Target, an HMA domain-containing protein from Candidatus Lambdaproteobacteria: MKNATLKVEKMKCGGCTSKVEGIAKEFGLAEAKASFETGLLELGFEGDPDLNQLAQKITQAGYPAQLG

Starting binder, a nanobody numbered sequentially along its chain: QVQLVETGGGLVQAGGSLRLSCAASGNDEPFHTMGWYRQAPGKQRELVAAISSLGYTNYADSVQGRFTISRDNAKNAVYLQMNSLTPEDTAVYFCNARTYKSAGASKPEYYWGQGTQVTVSS

Modelled complex:
Amino acid sequence: MKNATLKVEKMKCGGCTSKVEGIAKEFGLAEAKASFETGLLELGFEGDPDLNQLAQKITQAGYPAQLG
Amino acid sequence: QVQLVETGGGLVQAGGSLRLSCAASGNDEPFHTMGWYRQAPGKQRELVAAISSLGYTNYADSVQGRFTISRDNAKNAVYLQMNSLTPEDTAVYFCNARTYKSAGASKPEYYWGQGTQVTVSS
């Protein structure tokens, strides 16, 4: 299991974190946990998914995201 | 009860092709991800290819360009087209599906098939 973290802005509640986590899961990541307290999205996966593309999709959903 | 049934394994000469199929039953919604893992004797099970419900694919480096994964969400099925096979592709291939029990679950539920043998002779 490989791990990575994205920095994600503008998450203000559990609804925001659930939406961000859902995007990662639909993108095909195995594990996704977001915290609006830290502004971090922690990811678990195998293989080499395109994490830059995931960050772009999260950003397009209204949550500016970048590899951190 | 989720059940995954693989078909399409067998013996093939090097350079040949095989197509694996896996049908899933027992889940009301499409799985978040379906895919294929393989395990050769004495090795750990490894990811071969995965495809999300939205069609995003993820391939192991060793099969990139030779294998193609696809899925049919309506049939709850996933397929692996394997071209340009080599003896190093010999393994038991396992169908895999991932889903989440709730919207808040951070870790998936994993389901596995029983495996189908692929043997590539030189």

The site on the target runs from a helix bearing K25, E26 and F27, through G28 and L29, into the strand A30–K33. It also takes in the E46–P49 loop and helical residues Q53 and K57. All structures and binding outcomes here are computed, with no affinity measurements behind them. The starting nanobody is the first lead.

## Mutant 1

Q: What does L54→R do in the binder's CDR2?

A: Predicted affinity is lower. L54 packs against target E26, and although arginine offers a complementary charge, the mutant has no reliable docked structure. Leucine's compact, nonpolar shape may matter more here.

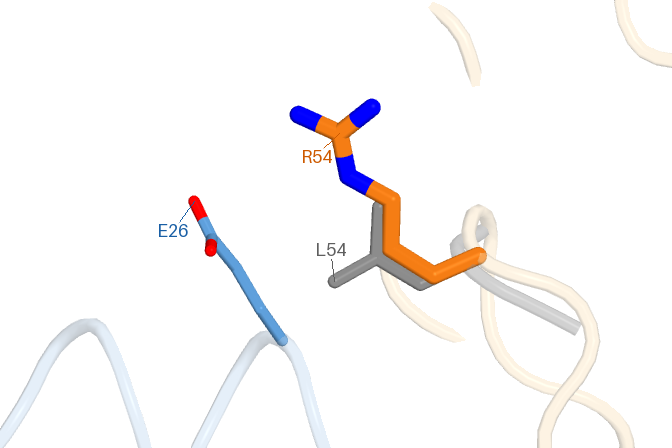
L54→R beside target E26, overlaid on the lead's pose, with the old side chain gray, the new one orange and target residues blue. Only one of the repeated predictions is pictured each time, with dashes for its possible hydrogen bonds; some don't hold up in repeat predictions, and the text doesn't count them.

## Mutant 2

Q: How does N58→Y in CDR2 fare together with A103→E in CDR3?

A: The modelled interface deteriorates. N58 hydrogen-bonds to the backbone of target E46 and D48 and rests against G47 and P49, while A103's backbone bonds to target K25. The mutant's placement is uncertain. Tyrosine may be too large to replace the amide, but neither swap is tested alone.

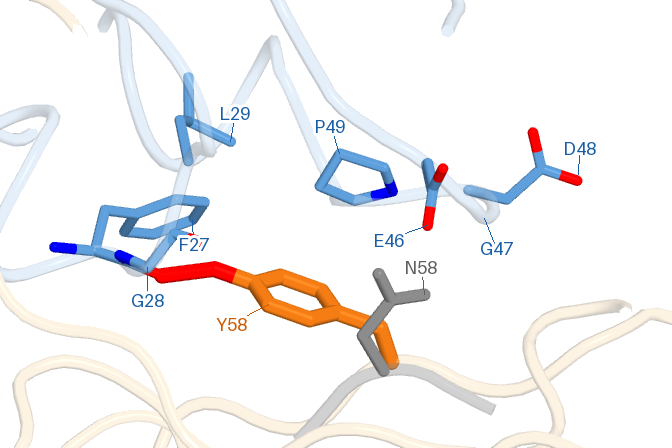
N58→Y with target F27–L29 and E46–P49.

## Mutant 3

Q: What follows from Y56→D in CDR2?

A: The mutant is less likely to bind, by the model. Y56 lies against target F27, Q53 and K57 and hydrogen-bonds to K57. Aspartate yields no convincing complex, perhaps because a short acid cannot cover the ring's packing surface, even with a lysine nearby.

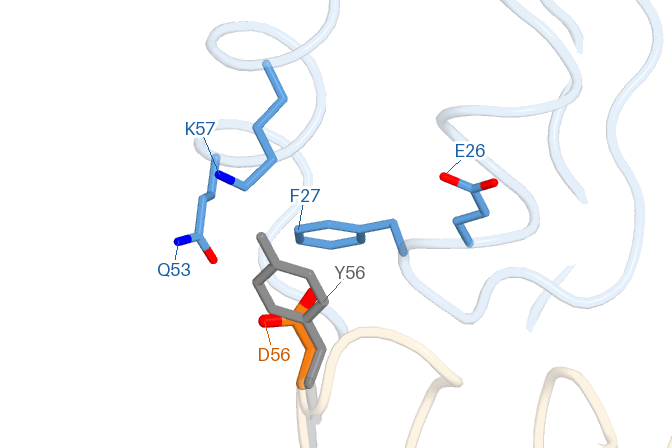
Y56→D overlaid near target F27, Q53 and K57.

## Mutant 4

Q: What is the effect of S52→N in CDR2?

A: Predicted binding is reduced. S52 hydrogen-bonds to the backbone of target E26. Asparagine can also donate a hydrogen bond, yet the model cannot dock it with confidence. Reaching the backbone may require a side chain as short as serine's.

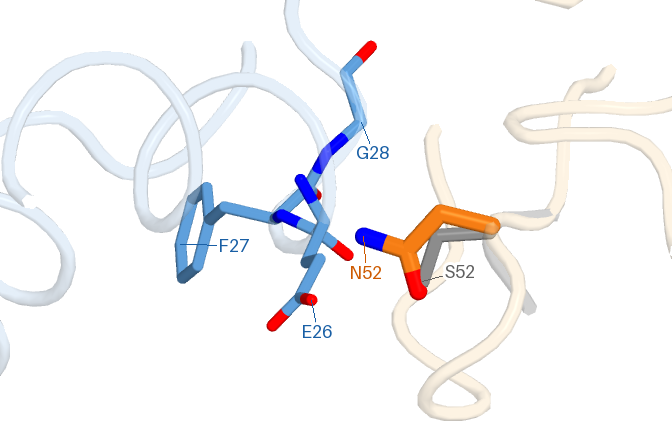
S52→N overlaid near target E26, F27 and G28.

## Mutant 5

Q: How does CDR3 respond to S106→G?

A: The swap is predicted to be deleterious. S106 pairs backbone to backbone with target A32. Glycine retains those bonding atoms, but no dependable pose emerges. Its flexibility may loosen the stretch of loop that lines up with the target strand.

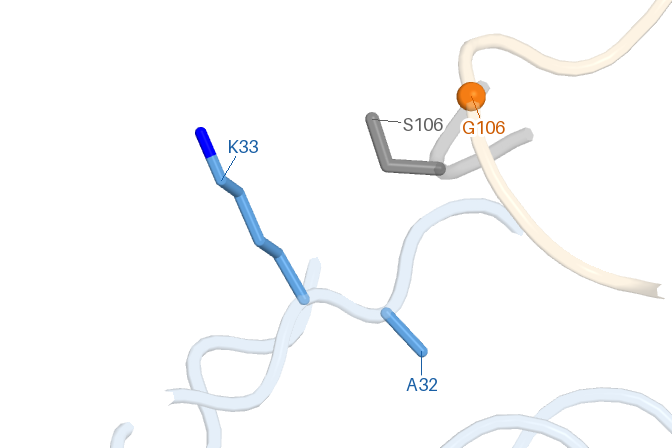
S106→G overlaid near target A32 and K33.

## Mutant 6

Q: What happens with Y56→Q?

A: Predicted affinity drops. Glutamine could in principle hydrogen-bond to target K57 as tyrosine does, but the complex is left unresolved. As with aspartate, the likely loss is the broad ring lying against target F27, Q53 and K57.

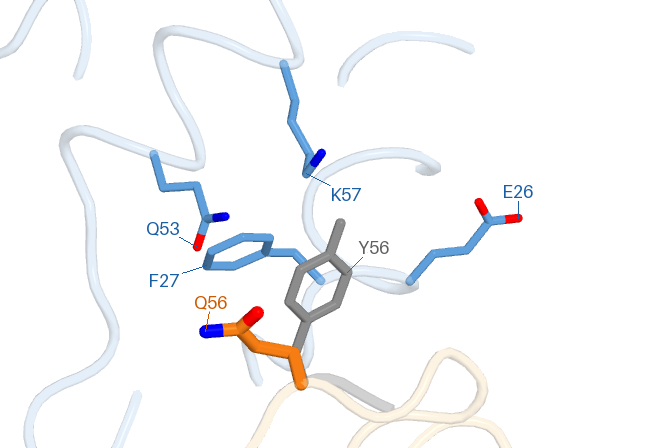
Y56→Q overlaid near target F27, Q53 and K57.

## Mutant 7

Q: What does P108→Y do in CDR3?

A: Binding becomes less likely, by the model. P108 sits against target A30, and the tyrosine mutant finds no trustworthy placement. A large ring may crowd this close approach to the strand.

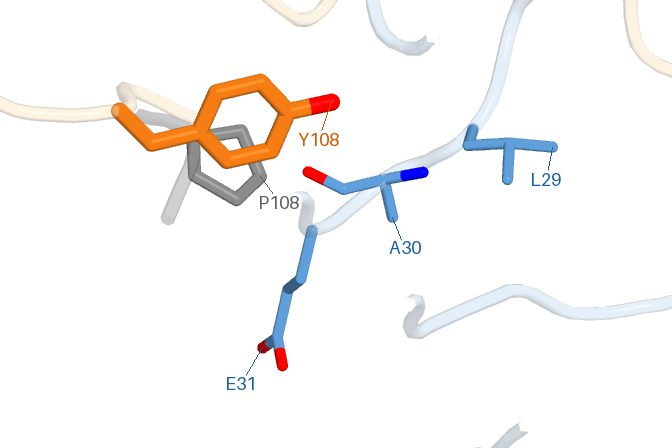
P108→Y overlaid near target L29, A30 and E31.

## Mutant 8

Q: What comes of pairing S52→N with A105→P in CDR3?

A: The pair is predicted to be deleterious. In the lead, S52 bonds to the backbone of target E26, and A105's backbone bonds to target K25. The mutant's contacts cannot be read reliably. S52→N is already unfavorable alone, so proline's own effect is unknown.

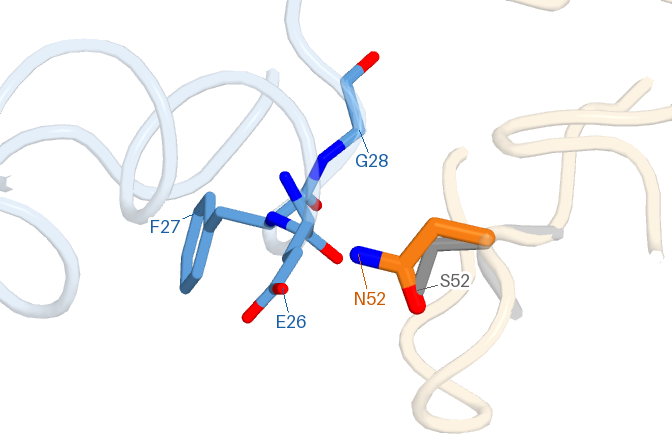
S52→N overlaid near target E26, F27 and G28.

## Mutant 9

Q: How does Y56→H compare with the current lead?

A: Predicted binding is reduced. Histidine is aromatic, but it gives no well-defined complex. Being smaller and more polar than tyrosine, it probably cannot both pack across target F27, Q53 and K57 and reach K57 for a hydrogen bond.

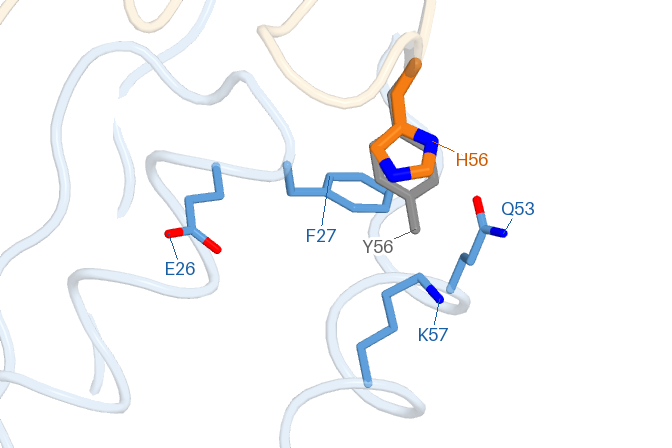
Y56→H overlaid near target F27, Q53 and K57.

## Mutant 10

Q: What is the result of P108→A?

A: Predicted affinity is much higher, and this becomes the current lead. A108 keeps proline's packing on target A30 and adds a backbone-to-backbone hydrogen bond with it. Elsewhere, binder T33 gains a bond to the backbone of target G28, and binder Y100 now packs on target A30 and bonds to E31's backbone.

Proline has no backbone NH, so alanine plausibly frees a donor for strand pairing. Tyrosine has that NH too, which suggests that small size is also needed.

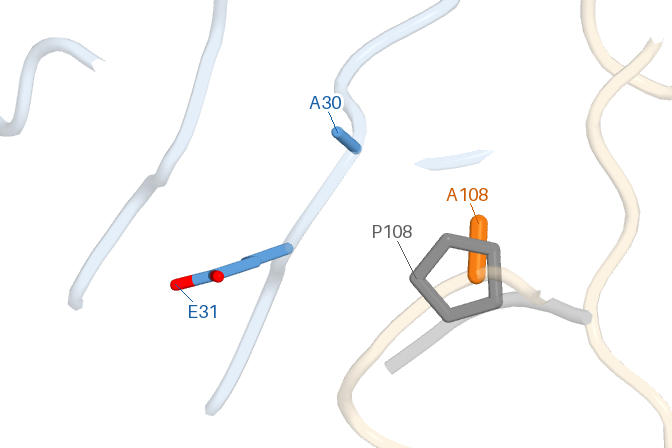
P108→A with target A30 and E31.

## Mutant 11

Q: With A108 in place, what does Y100→V do in CDR3?

A: The modelled interface deteriorates sharply. Y100 packs against target K25 and A30 and hydrogen-bonds to the backbone of L29, A30 and E31. Valine gives no credible docking, presumably because it lacks the reach and hydroxyl to bridge helix and strand.

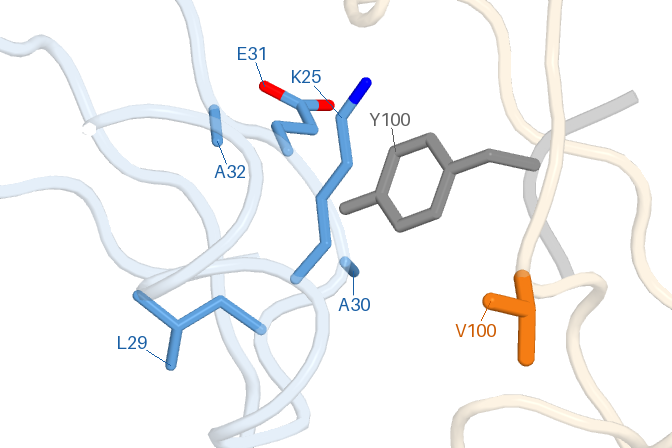
Y100→V overlaid near target K25 and L29–A32.

## Mutant 12

Q: How do R98→K and Y100→G fare together in CDR3?

A: Predicted affinity is far lower, and the binder's position becomes uncertain. R98 only grazes target G28 and A30 in the current lead, whereas Y100 is closely engaged with target K25 and L29–E31. Losing the ring could be enough, judging from valine, but the swaps are not separated.

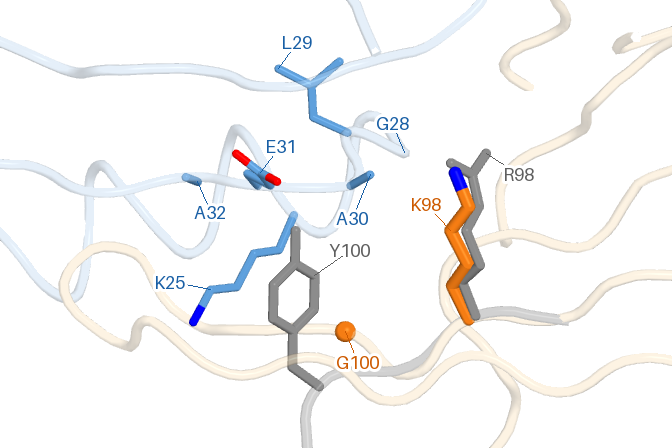
Y100→G and R98→K overlaid near target K25 and G28–A32.

## Mutant 13

Q: What about R98→Y alone?

A: The mutant is much less likely to bind, by the model, and has no settled pose. R98's faint contact with target G28 and A30 does not explain so large a loss. Arginine may support CDR3's shape or complement the acidic residues around the site.

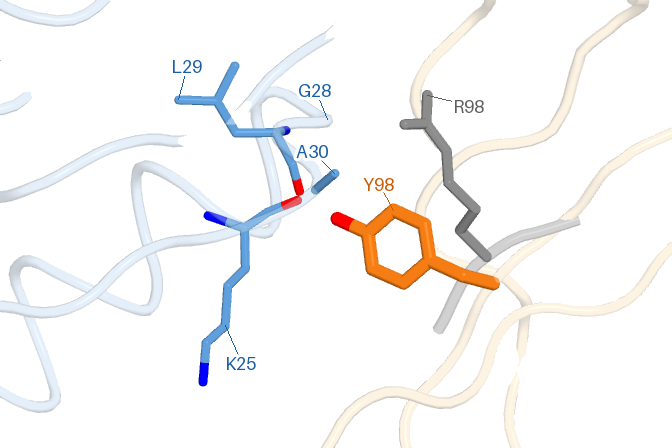
R98→Y overlaid near target K25 and G28–A30.

## Mutant 14

Q: What does S52→K do?

A: Predicted binding is greatly reduced, with no reliable complex. Lysine might seem suited to target E26, but serine bonds to that residue's backbone rather than its acid group. A long chain probably does not fit there.

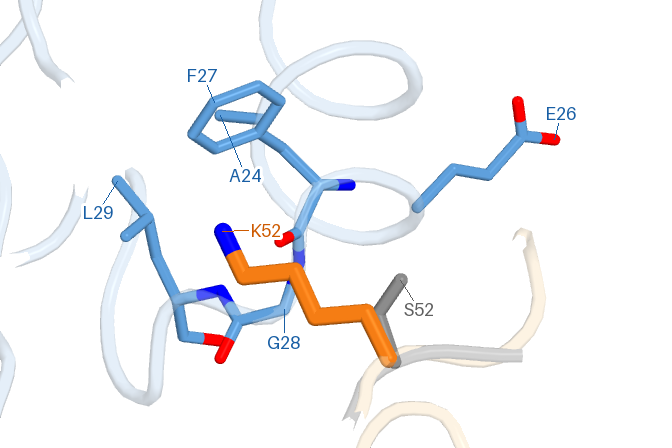
S52→K overlaid near target A24 and E26–L29.

## Mutant 15

Q: How does S52→N behave now that the lead carries A108?

A: The swap is predicted to be strongly deleterious. Serine's bond to the backbone of target E26 again gives way to an uncertain pose. The wider gap may simply reflect a better lead, and the preference for serine holds in both backgrounds.

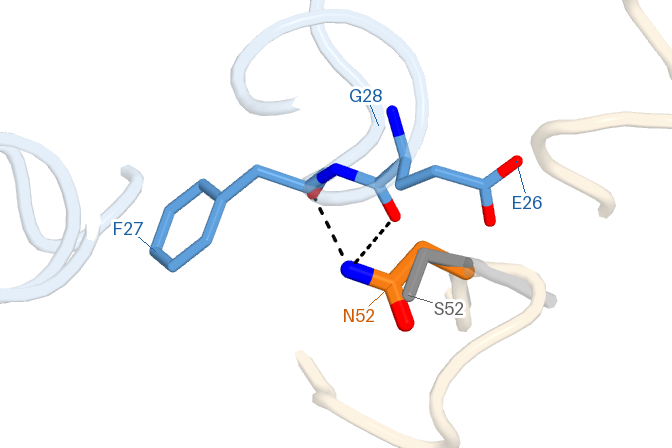
S52→N with target E26, F27 and G28.

## Mutant 16

Q: What follows from A103→P together with S106→T in CDR3?

A: The modelled interface improves, and both swaps join the current lead. P103 preserves the backbone bond to target K25. T106 keeps serine's backbone pairing with target A32 and its packing on K33, and adds packing on A32. Proline may stiffen the loop while β-branched threonine favors a strand shape, but the credit cannot be divided.

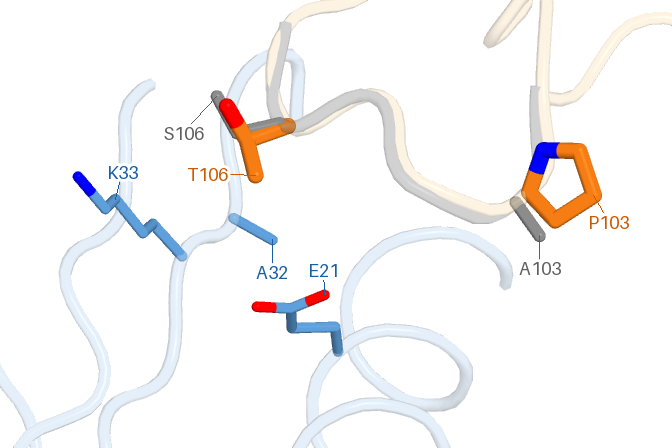
S106→T and A103→P with target E21, A32 and K33.

## Mutant 17

Q: What is the effect of S53→K in CDR2 with K107→R in CDR3?

A: Predicted affinity is lower. Binder K53 only brushes target E26, as serine does. R107 retains lysine's packing on target E31 and adds a salt bridge to it. These contacts do not account for the decline, and neither swap can be singled out.

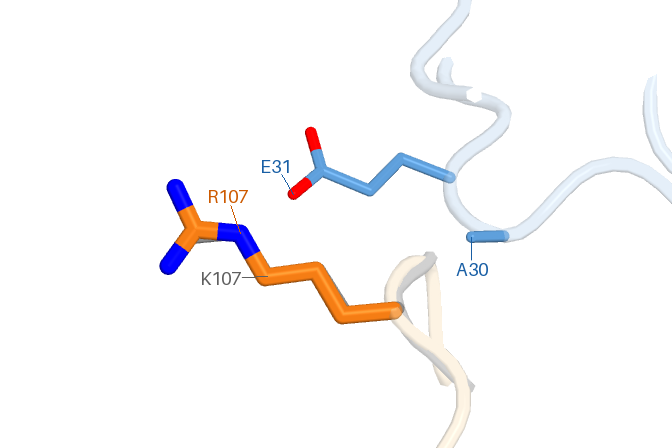
K107→R with target A30 and E31.

## Mutant 18

Q: What does S53→R do by itself?

A: Predicted binding is improved, and the swap is kept. Where serine hardly meets target E26, arginine forms a salt bridge with it. Its long reach and broad guanidinium group may allow a pairing that lysine does not make in the previous mutant.

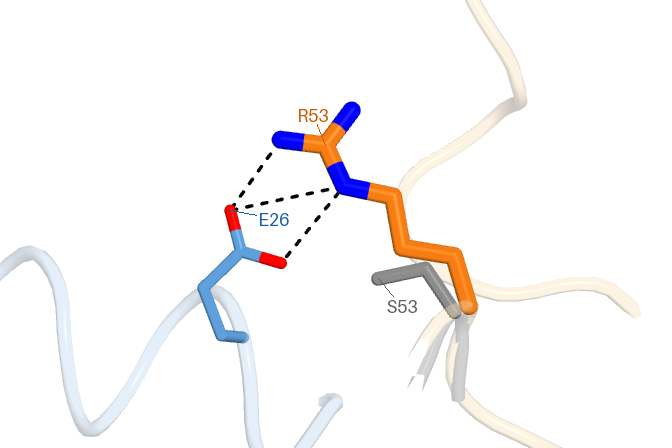
S53→R with target E26.

## What this target wants

The best design carries S53→R, A103→P, S106→T and P108→A. Its predicted binding is far better than the start's, though the modelled interface is only moderately confident.

Final sequence: QVQLVETGGGLVQAGGSLRLSCAASGNDEPFHTMGWYRQAPGKQRELVAAISRLGYTNYADSVQGRFTISRDNAKNAVYLQMNSLTPEDTAVYFCNARTYKSPGATKAEYYWGQGTQVTVSS

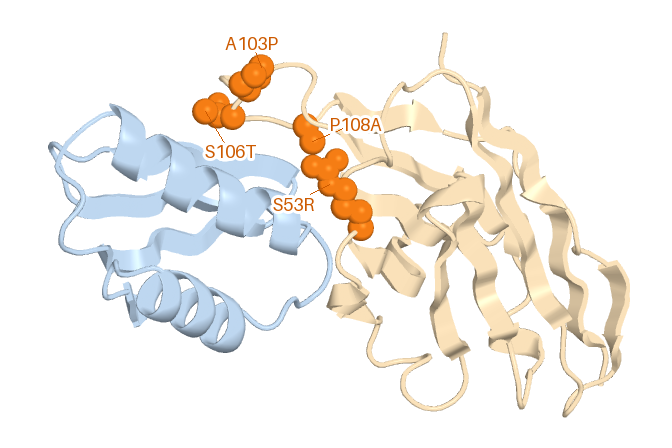
The final complex, with the target pale blue, the binder pale orange and side chains that differ from the start as orange spheres.

The predictions favor a CDR3 that pairs its backbone with the target's A30–A32 strand. That calls for a small residue with a free NH at binder position 108, and threonine at 106 does well alongside proline at 103. Binder Y100 links the strand to target K25, and R98 is worth retaining despite its light contact.

In CDR2, the predictions favor small S52 against the backbone of target E26, L54 packing on that residue, and R53 pairing with its charge. Binder Y56 supplies a large ring and a hydroxyl for the target's F27, Q53 and K57 patch. Binder N58 holds the target's E46–P49 loop, helped by framework Y37 and L47, although their individual importance is untested.

The model disfavors smaller side chains at binder positions 56 and 100, larger ones at 52, glycine at 106, and proline or tyrosine at 108. Opposite charge alone is a poor guide: near target E26, arginine is predicted to help at binder position 53 and to hurt at 54.